Client: The target is the HigA family addiction module antidote protein from Pedobacter: MKRHNGPHINPGELLRDEVIQERGLTIEEGAILLGISTDELNKIYCGENLITKQIAIKISQVFGGNSELWIRIQNSFLNGATT

The starting nanobody, numbered sequentially, is: QVQLVESGGGLVQAGGSLRLSCTASGYTGIFDIMAWYRQAPGKERELVAAIGAGGSTYYADSVKGRFTISRDNTKNTVSLQMDSLKPEDTAVYYCNALNPGRGGGRATYFWGQGTQVTVSS

A model of the two together, with the target as the first chain:
Amino acid sequence: MKRHNGPHINPGELLRDEVIQERGLTIEEGAILLGISTDELNKIYCGENLITKQIAIKISQVFGGNSELWIRIQNSFLNGATT
Amino acid sequence: QVQLVESGGGLVQAGGSLRLSCTASGYTGIFDIMAWYRQAPGKERELVAAIGAGGSTYYADSVKGRFTISRDNTKNTVSLQMDSLKPEDTAVYYCNALNPGRGGGRATYFWGQGTQVTVSS
Repeated sequence: MKRHNGPHINPGELLRDEVIQERGLTIEEGAILLGISTDELNKIYCGENLITKQIAIKISQVFGGNSELWIRIQNSFLNGATT
Repeated sequence: QVQLVESGGGLVQAGGSLRLSCTASGYTGIFDIMAWYRQAPGKERELVAAIGAGGSTYYADSVKGRFTISRDNTKNTVSLQMDSLKPEDTAVYYCNALNPGRGGGRATYFWGQGTQVTVSS
């Protein structure tokens, strides 16, 4: 198994892969659950839009977990991307 | 045990309207999503419209502006108002409901038996 220091984790890809797809949900179903449009969720997946505090709270309400963790992951990703 | 029962299907001329209704029984909570799918002969089942418990909606591009989804959470009922119907809307329409479940498990889906909608030219 290959190990390496990877780039910071894209939170949109984490939401797509480990939350939405892991549950067997489509992007359309995920968008409805989060109270946003499918286009907005796709932009979050691709890193074009940020996960706002409001969206992070909704993720936690629907799927469980800590909403502030999403913001910390995102800040780490954004800071890593600028260095 | 959860049962979803559709009604309101039938035969209608192009340009006409139908209203589909679906009521869930055997469930004491509110489903996070209720939806309508359709399947025409020889085609894959497709999502037509969906509505969340809070009122957020999704419509397939092919039905936007013609179909309206709504729900009554106190009766666990979802409805689909279908206006300006086209022959291409001919399909079996299925009611669907789901909850994602907290804690990481796969989402739980419930399906109705389907109701036929036929749009003649």

Consultant: Every structure and binding outcome here is computed rather than measured.

Client: The binder's Asp32, in CDR1, rests against target Leu33. Does Asp32→Thr compromise recognition?

Consultant: Yes, predicted recognition is severely compromised. No reliable binding arrangement emerges, so threonine's contacts are unknown.

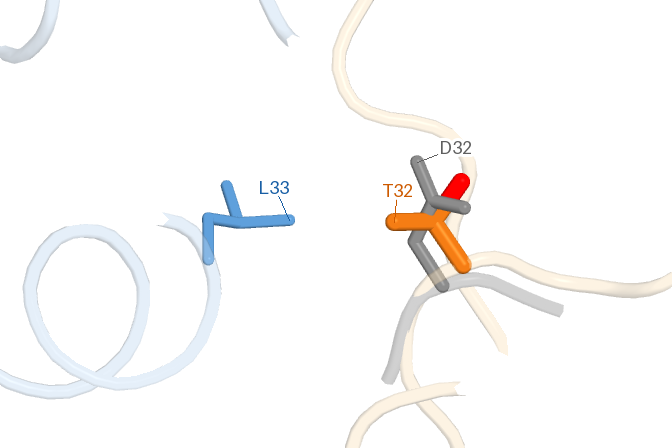
Asp32→Thr beside target Leu33, with the old side chain gray, the new one orange and the target blue. In every panel, a dashed line is a polar contact in that particular model; the text counts only contacts that most of the models share.

Client: Arg106, in CDR3, lies against target Arg23. Evaluate Arg106→Asn: better binder, worse, or equivalent?

Consultant: A worse binder, by prediction, with no dependable placement. Asparagine may be too short to lie along Arg23.

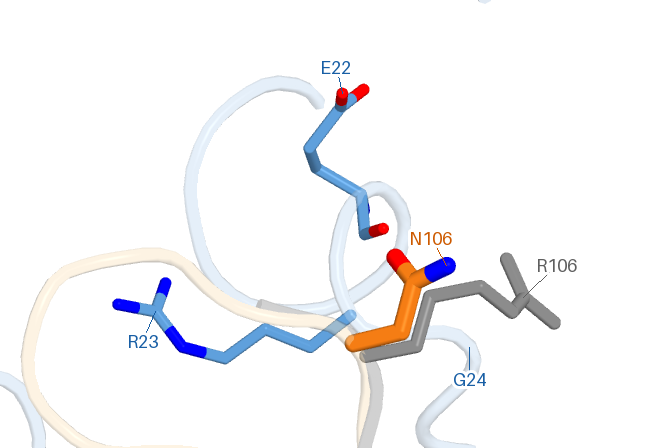
Arg106→Asn with target Glu22, Arg23 and Gly24.

Client: Back at the contact with target Leu33, is Asp32→Phe an upgrade over the template, our best design so far?

Consultant: No, it's a large predicted downgrade. The complex is uncertain, although phenylalanine would ordinarily suit a leucine neighbor.

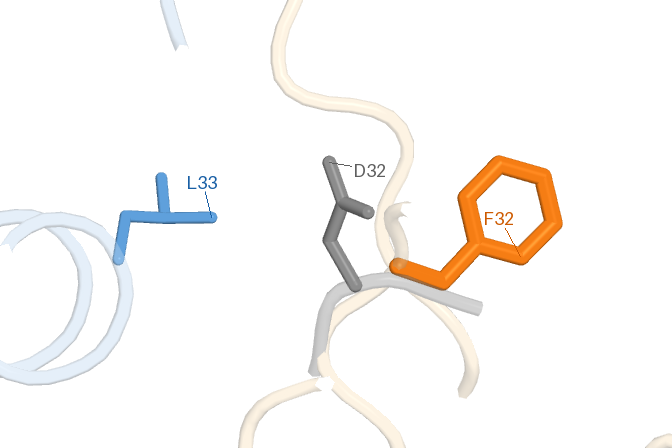
Asp32→Phe beside target Leu33.

Client: Tyr109, in CDR3, hydrogen-bonds to the target's Gly24 backbone and to Glu29, which it also presses against. Which way does Tyr109→Asn shift affinity?

Consultant: Downward; predicted affinity drops. Asn109 keeps no steady contact, probably for lack of reach. Binder Leu98 gains contact with target Leu25, and Pro100 a backbone hydrogen bond to target Arg23, without compensating.

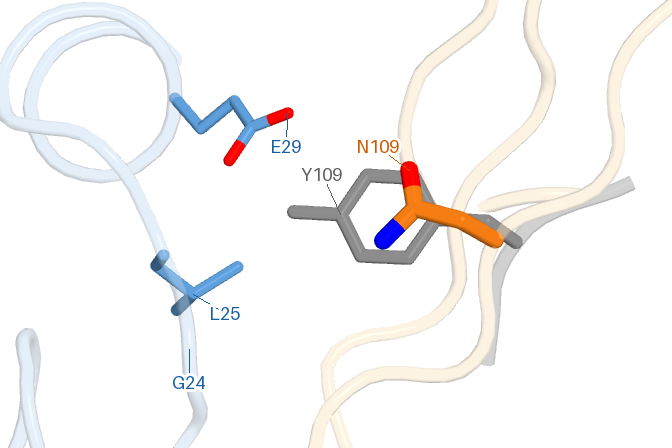
Tyr109→Asn with target Gly24, Leu25 and Glu29.

Client: Asp32 touches target Leu33, and CDR3's Leu98 touches target Glu29. Would Asp32→Arg with Leu98→Ile hurt binding?

Consultant: Yes, it's predicted to hurt badly. The binder cannot be placed reliably, and either charge reversal or altered branching could be responsible.

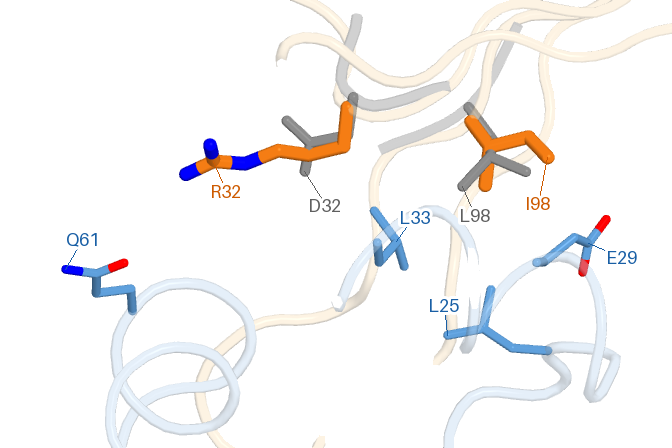
Asp32→Arg and Leu98→Ile with target Leu25, Glu29, Leu33 and Gln61.

Client: In CDR3, Gly101 grazes target Arg23, while Ala107 hydrogen-bonds to it, backbone to backbone, and touches target Leu25. Does Gly101→Gln with Ala107→Asp compromise recognition?

Consultant: Yes, modelled recognition suffers greatly, leaving no trustworthy arrangement. A charge beside Leu25 may be costly, though so may losing glycine's flexibility.

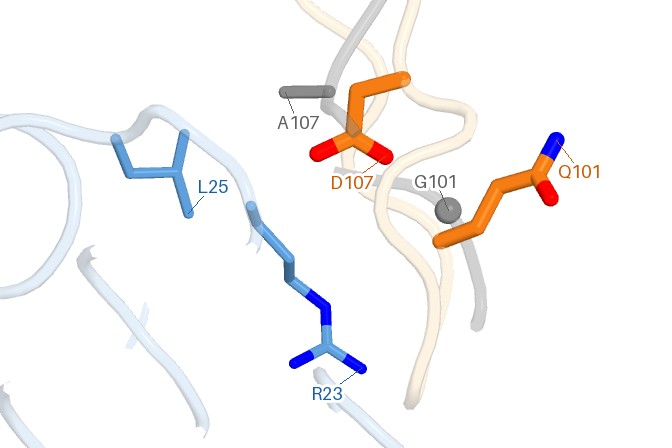
Gly101→Gln and Ala107→Asp, overlaid on the template's pose, with target Arg23 and Leu25.

Client: Tyr109 links target Gly24 and Glu29. How do you rate Tyr109→Trp?

Consultant: A far worse binder in the predictions, with unresolved contacts. The bulkier ring probably cannot reproduce tyrosine's hydrogen-bond geometry.

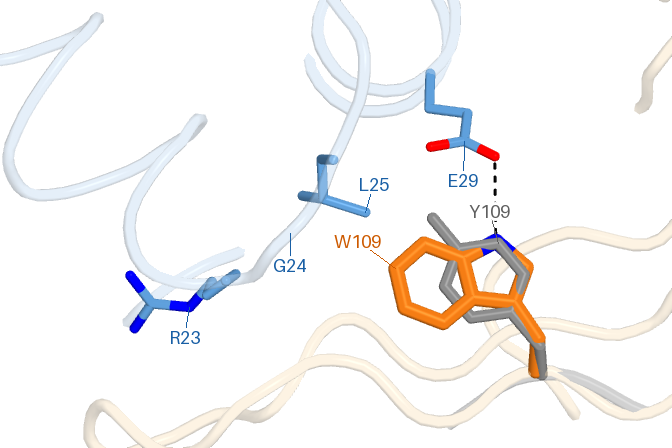
Tyr109→Trp with target Arg23, Gly24, Leu25 and Glu29.

Client: Leu98 and Tyr109 both meet target Glu29. Is Leu98→Val with Tyr109→Leu an upgrade?

Consultant: No, it's a steep predicted downgrade, without a convincing complex. Leucine's side chain cannot hydrogen-bond, but shortening residue 98 may also matter.

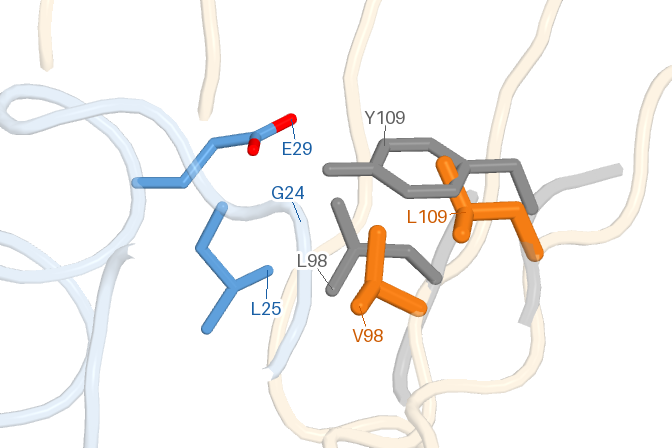
Leu98→Val and Tyr109→Leu with target Gly24, Leu25 and Glu29.

Client: In CDR2, Gly52 and Ser56 brush target Ile32, and Ser56 also skims target Gly35. Where does Gly52→Glu with Ser56→Ala move affinity?

Consultant: Downward; affinity is expected to drop. The placement is unreliable. Glutamate might crowd Ile32, but the substitutions' effects cannot be separated.

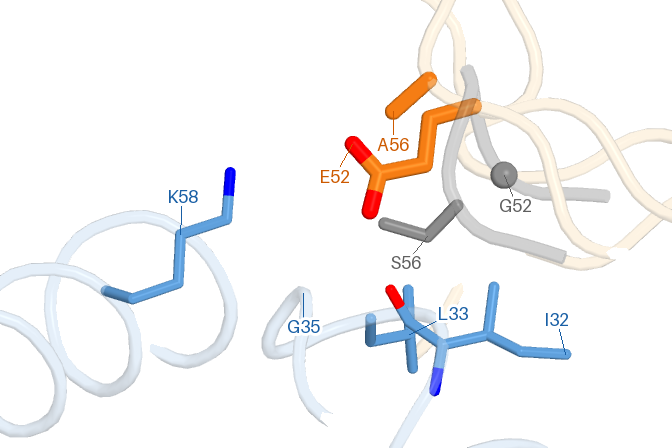
Gly52→Glu and Ser56→Ala with target Ile32, Leu33, Gly35 and Lys58.

Client: Would Ala107→Glu alone, where alanine meets target Arg23 and Leu25, hurt how the binder sticks?

Consultant: Yes, it's predicted to hurt greatly, and no clear arrangement appears. Like the design with aspartate here, it suggests that this close backbone pairing tolerates a larger, acidic residue poorly.

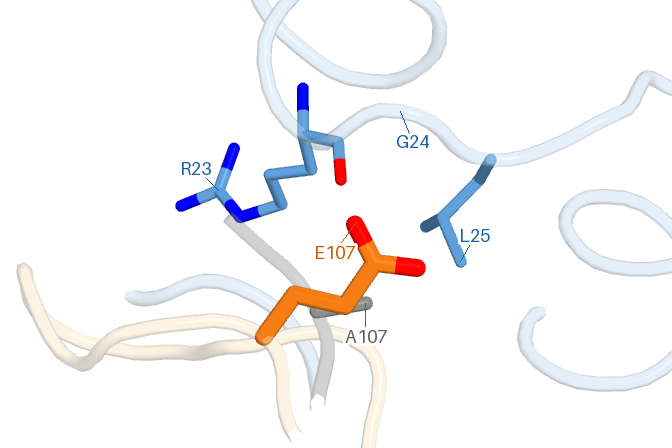
Ala107→Glu, overlaid on the template's pose, with target Arg23, Gly24 and Leu25.

Client: Ile33, in CDR1, sits against target Glu29, Ile32 and Leu33. Does Ile33→Ser compromise recognition?

Consultant: Yes, computed recognition falls sharply. Serine's contacts are uncertain, but it is probably too small and polar to cover this largely hydrophobic helix face.

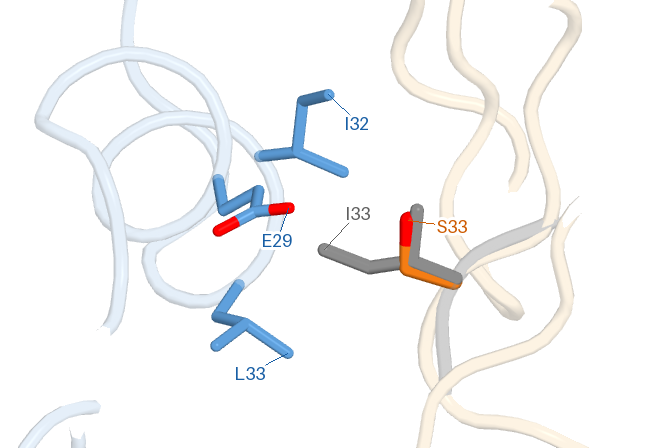
Ile33→Ser, overlaid on the template's pose, with target Glu29, Ile32 and Leu33.

Client: Evaluate Asp32→Leu, again at the contact with target Leu33.

Consultant: A much worse predicted binder, with no settled placement. Every replacement for Asp32 fares badly, which its contact doesn't explain; perhaps it supports the loop's shape. The starting design remains the template.

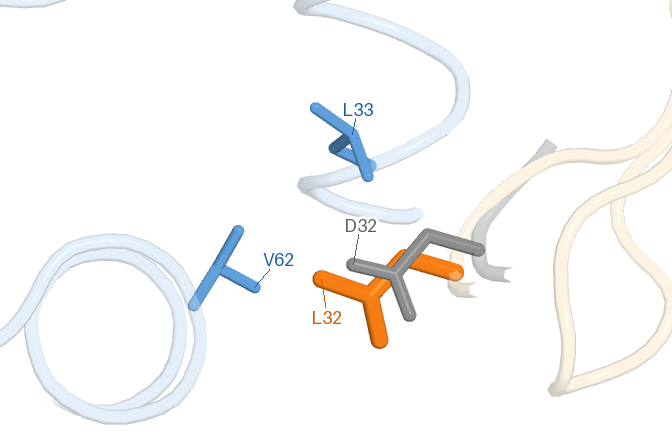
Asp32→Leu with target Leu33 and Val62.

Client: Pro100, in CDR3, nestles against target Leu33, Val62 and Phe63. Is Pro100→Lys an upgrade?

Consultant: Yes, it's a predicted upgrade and becomes the template. Lysine gives up Phe63, keeps Leu33 and Val62, and hydrogen-bonds to Val62's backbone. Its hydrocarbon stem plausibly preserves packing while the residue adds a donor that proline lacks. Elsewhere, binder Ser56 settles against target Ile32, and binder Asp32 leaves Leu33.

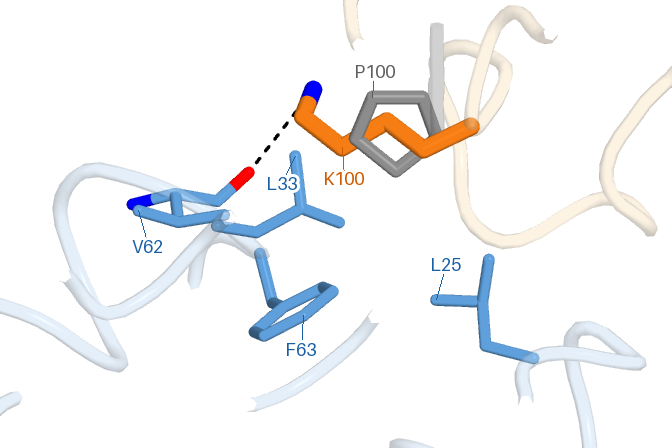
Pro100→Lys with target Leu25, Leu33, Val62 and Phe63.

Client: Ile33 covers target Glu29, Ile32 and Leu33; Arg106 touches target Arg23 and now hydrogen-bonds to target Glu22's backbone. Which way does Ile33→Met with Arg106→Ser shift affinity?

Consultant: Downward; predicted affinity drops steeply. Met33 retains only Ile32, and Ser106 hardly reaches its partners. Binder Leu47 and Tyr58 lose target Glu28, Ser56 trades packing for a bond to Ile32's backbone, and Leu98 gains target Leu25. Reduced coverage at either substituted position could explain the drop.

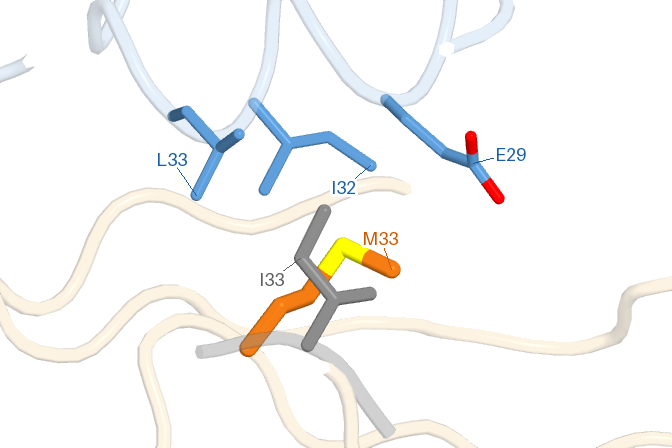
Ile33→Met with target Glu29, Ile32 and Leu33.

Client: Leu98 touches target Glu29, and Tyr109 bonds to target Gly24 and Glu29. Would Leu98→Asn with Tyr109→Lys hurt?

Consultant: Yes, it's predicted to hurt. Asn98 hydrogen-bonds to Glu29, while Lys109 forms a salt bridge with it and keeps the Gly24 bond. Binder Gly101 adds a backbone bond to target Arg23, but Lys100 and Arg106 lose their bonds to the target's backbone. Those losses, or the missing leucine packing, may outweigh the gains.

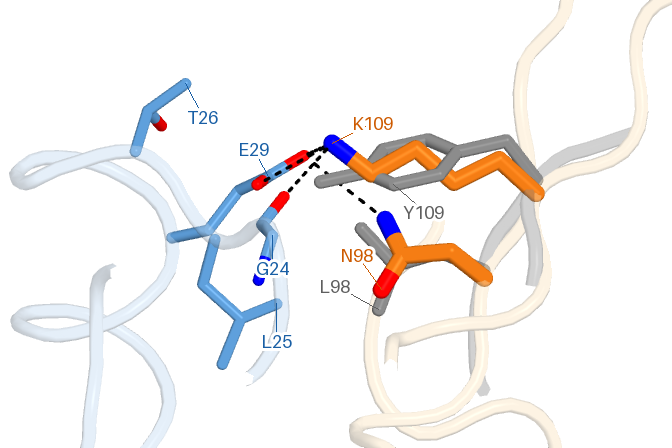
Leu98→Asn and Tyr109→Lys with target Gly24, Leu25, Thr26 and Glu29.

Client: Ser56 rests on target Ile32, and Arg106 engages target Glu22 and Arg23. Does Ser56→Tyr with Arg106→Lys compromise recognition?

Consultant: No, predicted recognition improves, and both join the template. Tyr56 spreads across target Ile32, Gly35 and Ile36, hydrogen-bonding to the backbone of Ile36 and Ser37. Lys106 keeps the Glu22 backbone bond and Arg23 contact, and adds packing against Glu22. Tyrosine's reach into the loop may explain much, though neither substitution is assessed alone.

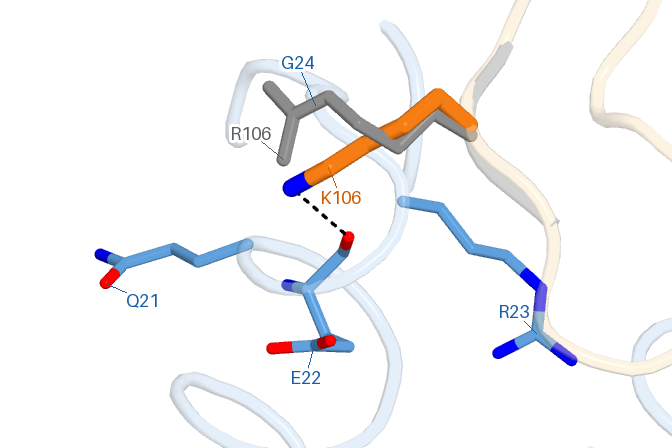
Arg106→Lys with target Gln21, Glu22, Arg23 and Gly24.

Client: Tyr109 still bonds to target Gly24 and Glu29. Evaluate Tyr109→Arg: better, worse, or equivalent?

Consultant: A better binder, by prediction, so it is carried forward. Arginine keeps the Gly24 backbone bond and forms a salt bridge with Glu29, while binder Leu98 gains target Leu25. Its broad, charged tip probably serves both partners well. Lysine makes similar contacts in a poorer design, but that one also lacks Leu98.

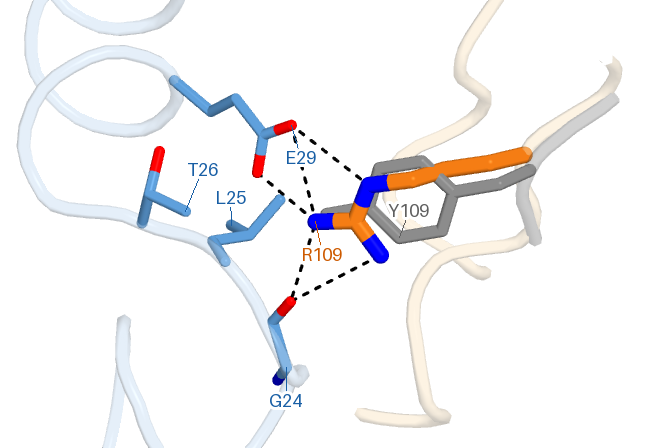
Tyr109→Arg with target Gly24, Leu25, Thr26 and Glu29.

Client: Which design is best overall?

Consultant: The one carrying Ser56→Tyr, Pro100→Lys, Arg106→Lys and Tyr109→Arg. Its interface is confidently modelled, and its predicted binding is far better than the starting design's: QVQLVESGGGLVQAGGSLRLSCTASGYTGIFDIMAWYRQAPGKERELVAAIGAGGYTYYADSVKGRFTISRDNTKNTVSLQMDSLKPEDTAVYYCNALNKGRGGGKATRFWGQGTQVTVSS

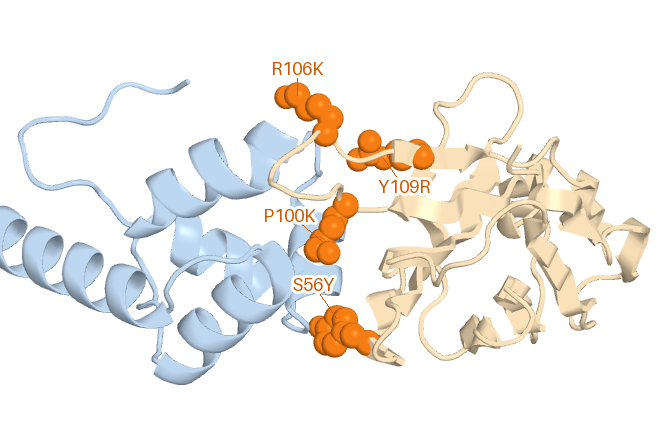
The final complex, with the target pale blue, the binder pale orange and the substituted side chains as orange spheres.

Client: What does this target want from a binder?

Consultant: The predictions favor hydrophobic cover for its helix and hydrogen bonds to the exposed backbone on either side. Binder Ile33 covers target Glu29, Ile32 and Leu33, while binder Leu47 and Tyr58 meet target Glu28. A tyrosine at binder position 56 reaches the loop beyond.

In CDR3, they favor long, positive side chains at particular places: Lys100 against target Leu33 and Val62, Lys106 along target Glu22 and Arg23, and Arg109 between target Gly24 and Glu29. Only Arg109 forms a salt bridge, so reach probably matters alongside charge. Nonpolar Leu98 and small Ala107 cover target Leu25.

They disfavor replacing binder Asp32, at least in the starting design, as well as serine at 33, short polar residues at 106, acids at 107, and asparagine or tryptophan at 109. Substitutions at 52, 98 and 101 lose only in pairs, so the case against them is less certain.